Scientist: The target is the HNH homing endonuclease from Pagevirus: MKKLTFEFNPAPKPNYKRSKPTAKERGKFSSETILNIHIRDNGKCVCCGSGRVEAVPHHVIFRSQGGTGTEDNGVLVCSPCHLWAHGRADGPNGEPFNEGRKWFENYREENLL

The starting minibinder is: SYFSEEDEETAERLIRLMRRMVRRALERGEDPDYIRHLLETYFSIFERLREENPGVAEIADEEIEELEREVGQ

The predicted pose of the binder on its target:
Amino acid sequence: MKKLTFEFNPAPKPNYKRSKPTAKERGKFSSETILNIHIRDNGKCVCCGSGRVEAVPHHVIFRSQGGTGTEDNGVLVCSPCHLWAHGRADGPNGEPFNEGRKWFENYREENLL
Amino acid sequence: SYFSEEDEETAERLIRLMRRMVRRALERGEDPDYIRHLLETYFSIFERLREENPGVAEIADEEIEELEREVGQ
């Protein structure tokens, strides 16, 4: 009777990241970038001024569309204004749901670039 | 490289920001739910920093505990 025996002796695993990051990884904010955005925006939603902001800034250019994880592509938002940016709710002053994305793109062009 | 040194500086900057914002809110008599929101926000950022560099784990613990005591948590 023939027995297959093996001794599993893998080489040490490399301790490095993928050589090519996914789209999600390319657009991720580092903790330092998040902190810098919180300081820049004074802890307030850039749209409505609420201090009840989400911890992770909104990507003005969406990550799915090549938006970067850089300070000039992130803004503090409260949850209602974040929904507006994604077309999921009307804006803070009753603005139409489909105008939020462009509002934040214009904000970025005028204030962050 | 020196990745851990930069993360330590970022952790220190985060602690300073958190302390300033929470103490200012306390001085202004802000709603306790808002102060809790501030703490949760900064804890979330700190946990992200820990994910980026697990070796930075204990830098903020004492300072966070002190601040929580100040807000009555």

Colleague: All structures and outcomes here are model predictions, untested by experiment.

Scientist: Is R13F/H37R expected to increase affinity?

Colleague: No; a large decrease is expected. Binder R13 lies against target L35 and hydrogen-bonds to N36, while binder H37 rests on target R52 and bonds to the V53 backbone. The variant can't be placed reliably. Phenylalanine cannot make R13's bond, and arginine may repel R52. We keep the starting design as the parent.

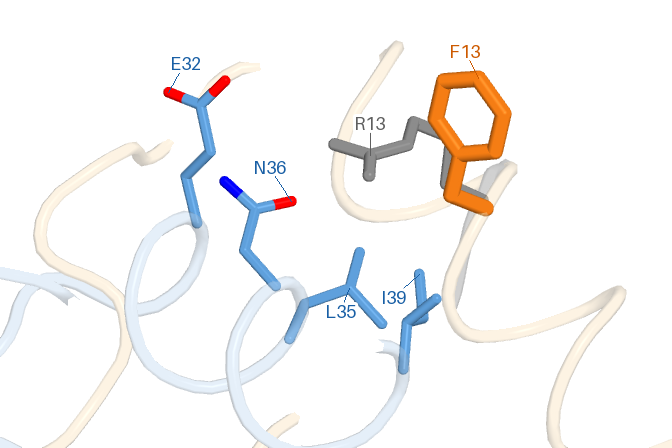
R13F overlaid on the parent's pose near target E32, L35, N36 and I39, with the old side chain gray, the new orange and target residues blue. Dashes in these pictures mark polar contacts in a single prediction; the text follows the consensus of the predictions, so the two can differ.

Scientist: Would H37L/I45A/R48Q/L49I bind more weakly than the parent, or more strongly?

Colleague: Much more weakly, by prediction. In the parent's second helix, I45 contacts target I34 and H38, R48 contacts I34 and the F29 backbone, and L49 meets S31. No dependable pose emerges. Alanine probably leaves a gap, though the blame can't be divided.

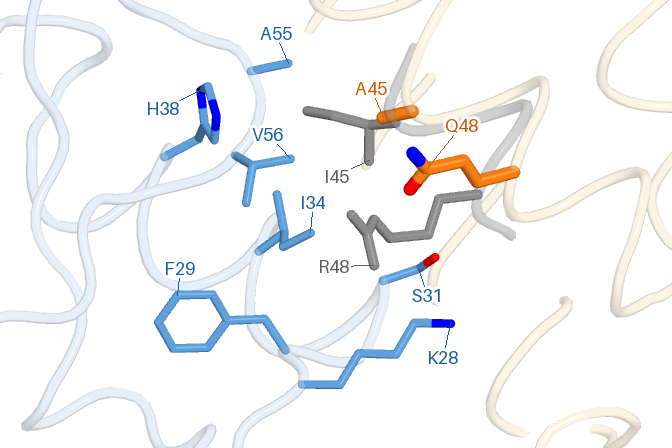
R48Q and I45A overlaid on the parent's pose near target K28, F29, I34 and H38.

Scientist: What's the predicted effect of D33Y/L49S on binding?

Colleague: Strongly negative. Binder D33 only grazes target R52, but L49 sits against target S31, with a backbone hydrogen bond too. The variant's placement is uncertain; serine may be too small to cover that surface.

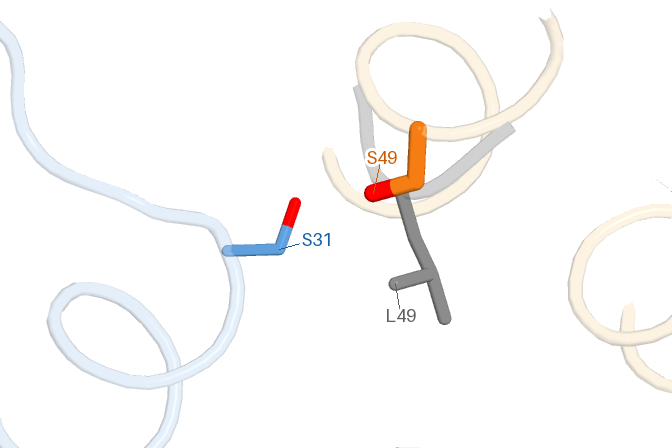
L49S overlaid on the parent's pose beside target S31.

Scientist: Is L17P/L49I harmful or helpful?

Colleague: Very harmful, the predictions say. Binder P17 packs against target I39, which leucine only brushed, and I49 still meets target S31. Other contacts are gained, but binder Y34 loses its packing on target R52. Proline may strain the first helix, since it lacks a backbone NH.

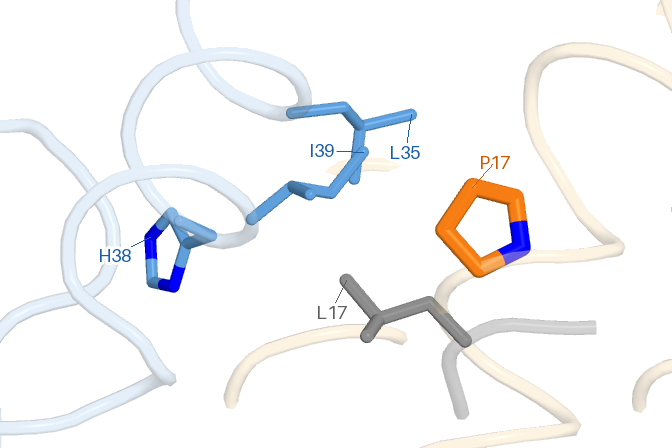
L17P near target L35, H38 and I39.

Scientist: If I drop T10W/R24M from the panel, do I miss a better binder?

Colleague: No; predicted binding declines sharply. Binder T10 touches target E32, whereas tryptophan spreads across S31, E32 and L35. Position 24 has no lasting contact either way. The added contacts don't explain the decline.

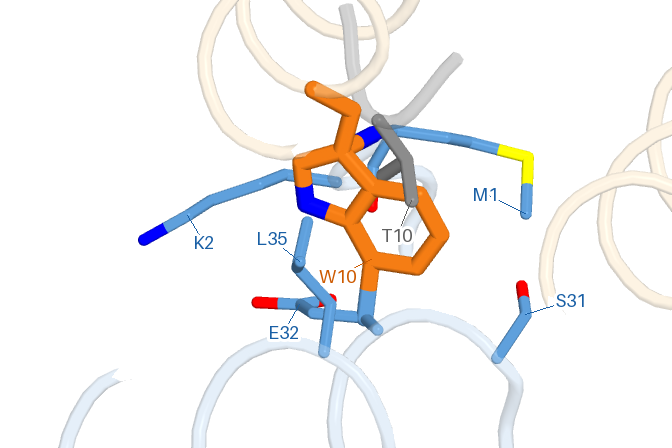
T10W near target S31, E32 and L35.

Scientist: Should we expect higher affinity from D31E/Y34K?

Colleague: No, much lower. Binder D31, in a loop, forms a salt bridge with target R52, and binder Y34 lies over G51 and R52. The variant finds no reliable pose. Lysine replaces a flat ring with a positive charge beside that arginine, a plausible cost.

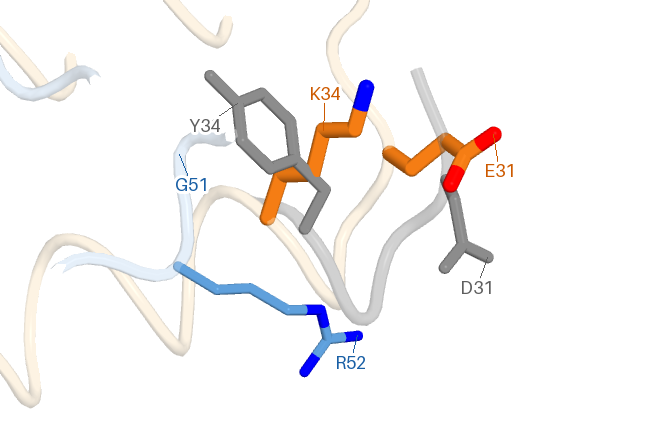
Y34K and D31E near target G51 and R52.

Scientist: Would R13T/Y34N bind more weakly or more strongly?

Colleague: Far more weakly, the model suggests, and its position is unresolved. Threonine probably can't reach target N36 as arginine does, and asparagine offers target G51 and R52 less surface than tyrosine.

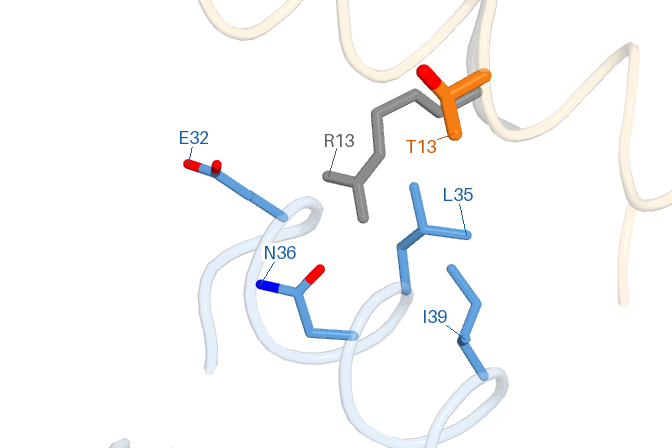
R13T overlaid on the parent's pose near target E32, L35, N36 and I39.

Scientist: What's the computed effect of D31S/R48L?

Colleague: Negative. Serine gives up the salt bridge to target R52. Leucine removes a positive charge near target K28, but loses the F29 backbone bond and only skims S31 and I34. Binder I45 also slips off target I34. Gains along the first helix apparently don't compensate.

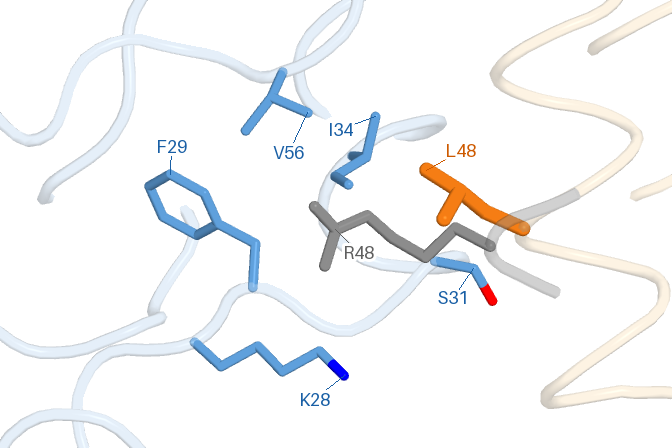
R48L near target K28, F29, S31, I34 and V56.

Scientist: Does L14I/L17K/H37Q/I45T hurt or help?

Colleague: It's predicted to hurt badly, leaving no trustworthy pose. Binder L14 packs against target L35, with L17 close by. Lysine and threonine make the helices' hydrophobic face more polar, and glutamine removes the ring against target R52. Any could matter.

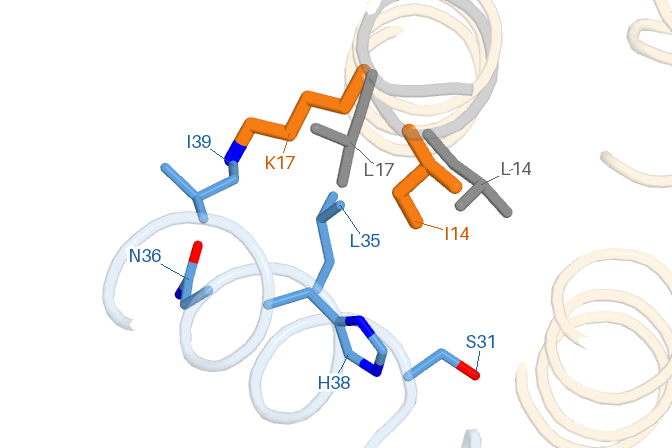
L17K and L14I overlaid on the parent's pose near target L35, H38 and I39.

Scientist: Would skipping D31P/Y42K/S44I/E52F mean missing a better binder?

Colleague: No; computed binding falls steeply, with no settled pose. Binder Y42 and S44 have little target contact. However, proline can't bridge to target R52, and phenylalanine can't replace binder E52's hydrogen bonds to target S31 and its backbone.

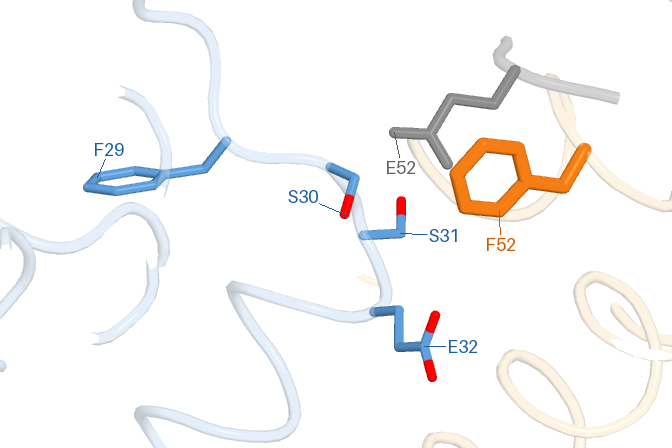
E52F overlaid on the parent's pose near target F29, S30, S31 and E32.

Scientist: Is L14I/L17T/I45T/E52S expected to raise affinity?

Colleague: No; a large drop is expected, and the pose is uncertain. Threonines offer less hydrophobic surface toward target I34, L35 and I39, and serine may fall short of target S31. L14I and I45T recur together, so I can't separate them.

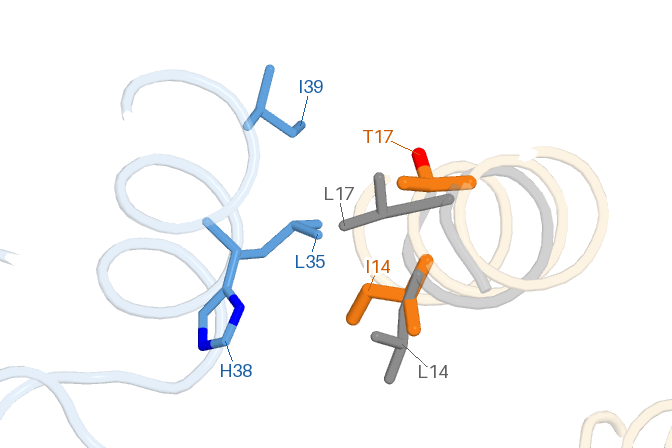
L14I and L17T overlaid on the parent's pose near target L35, H38 and I39.

Scientist: Would L17K/Y34F/Y42K/L49F be weaker or stronger?

Colleague: Much weaker, as modelled. The phenylalanines could in principle preserve packing on target R52 and S31, but there's no dependable pose to check. Lysines replacing hydrophobic helix residues may be the cost.

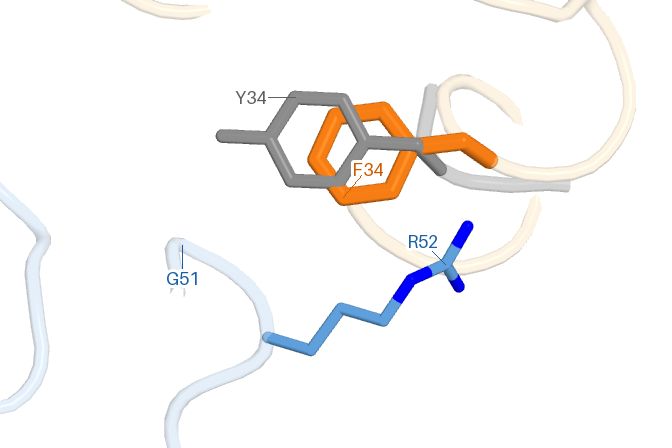
Y34F overlaid on the parent's pose near target G51 and R52.

Scientist: What's the predicted effect of R48F/L49F?

Colleague: Positive. Binder F48 gives up the bond to target F29, but removes the charge near K28 and covers S31, I34 and V56. Binder F49 extends leucine's contact with target S31 to E32 and L35. Binder L17 also engages target H38, and binder R20 bonds to target N42. The rings seem to suit this partly hydrophobic patch together; L49F in the previous step came with different partners. This becomes the parent.

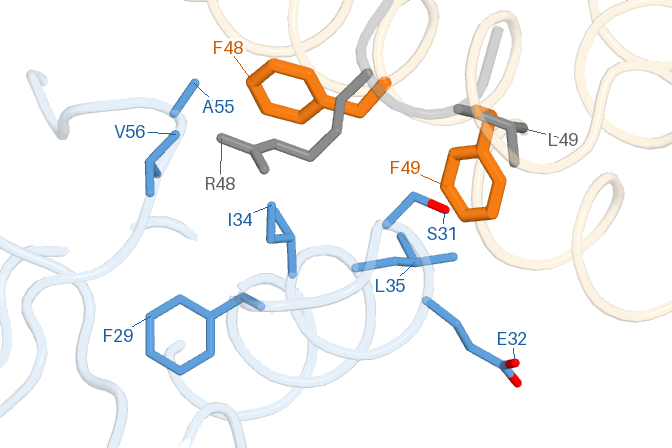
R48F and L49F near target S31, E32, I34, L35 and V56.

Scientist: Is M21N/D31Y/Y34D/H37L harmful or helpful?

Colleague: Harmful, by prediction. Binder N21 gains a bond to the target N42 backbone, but Y31 and D34 lose hold of target R52. Binder L37 still touches R52, without histidine's bond to target V53. The pose shifts, and binder R13 loses its bond to target N36. Loosening the grip around R52 may be responsible.

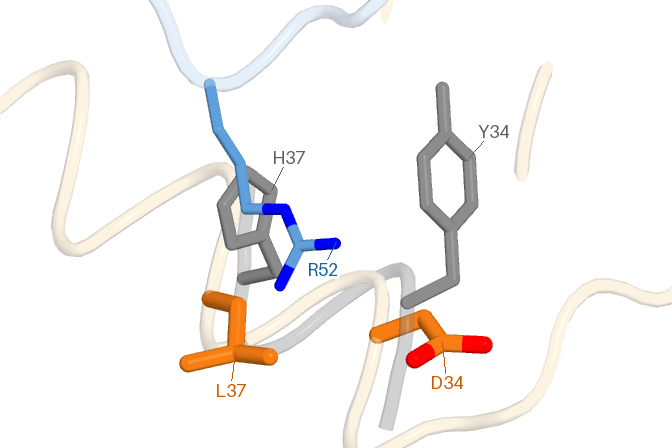
H37L and Y34D near target R52, with the parent overlaid on the new pose.

Scientist: If I drop T10V/P32Q/T41V/E62G, do I miss a better binder?

Colleague: Yes, keep it; it's predicted to bind better and becomes the parent. Binder V41 meets target A55 as threonine did, swapping a hydroxyl for a methyl that may suit alanine better. Position 10 still only brushes the target, 32 and 62 make no lasting contact, and binder L17 loses target H38. The contacts don't establish which edit helps.

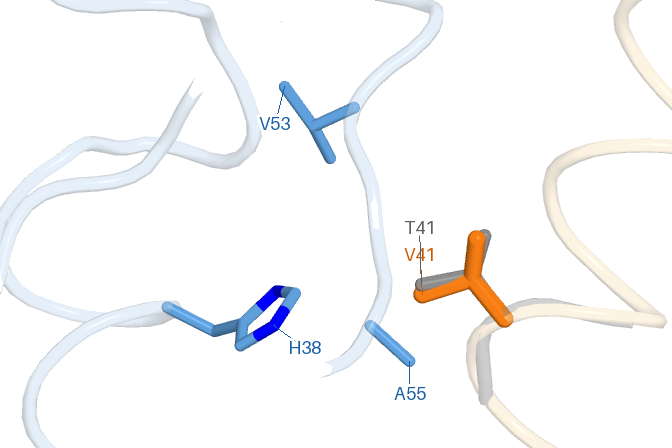
T41V near target H38, V53 and A55.

Scientist: Is S1N/N53L expected to increase affinity?

Colleague: No; a large decrease is expected. Neither binder loop position holds the target before or after, yet the pose shifts. Direct contacts offer no explanation.

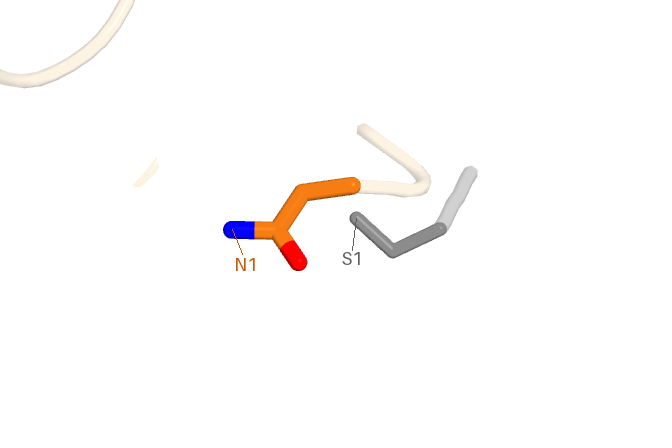
S1N, with the parent overlaid on the new pose and no target residue close enough to draw.

Scientist: Would L17Y/Y34F bind more weakly or more strongly?

Colleague: Probably neither; the predictions are roughly equal. Binder Y17 keeps leucine's contact with target I39, adds L35 and H38, and hydrogen-bonds to H38. Binder F34 covers target G51 and R52 as tyrosine did. Binder R24 gains a bond to the target N42 backbone but nears positive K44, perhaps offsetting the gains. The parent stays.

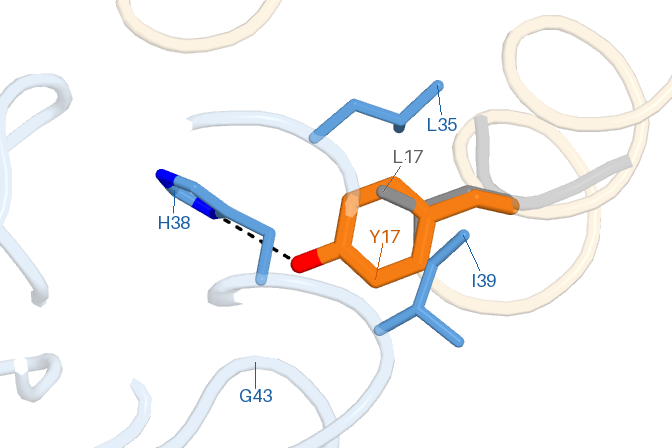
L17Y near target L35, H38, I39 and G43.

Scientist: Which design is best overall?

Colleague: The one carrying R48F/L49F and T10V/P32Q/T41V/E62G. It's predicted to bind far better than the start, with a confidently modelled interface: SYFSEEDEEVAERLIRLMRRMVRRALERGEDQDYIRHLLEVYFSIFEFFREENPGVAEIADGEIEELEREVGQ

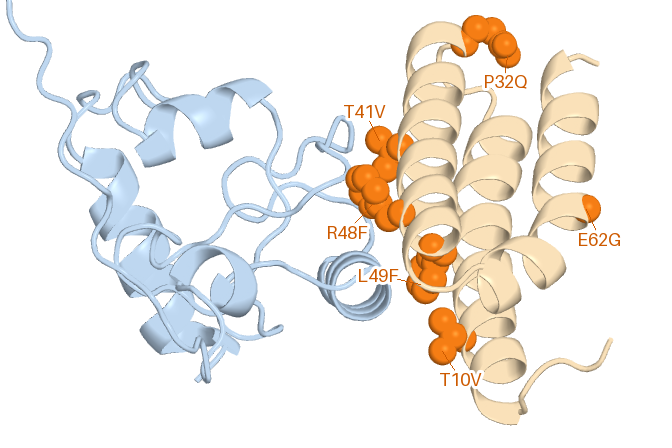
The final complex, target pale blue and binder pale orange, with side chains that differ from the start as orange spheres.

Scientist: So what does this target want from a binder?

Colleague: The predictions favor a hydrophobic face. Binder F48 and F49 cover the target around S31, I34, L35 and V56, supported by aliphatic L14, L17, V41 and I45 against target L35, I39, A55 and I34 respectively.

Around target R52, they favor binder D31's negative charge, an aromatic ring at 34, and H37 bonding to the target V53 backbone. Long polar side chains secure the edges: binder R13 to target E32 and N36, R20 to target N42, and E52 to target K28 and S31.

They disfavor shrinking the hydrophobic face or adding charge to it, proline within the first helix, and loosening the hold on target R52. Edits came in groups, so individual preferences remain inferences, and extra contacts alone don't guarantee better predicted binding.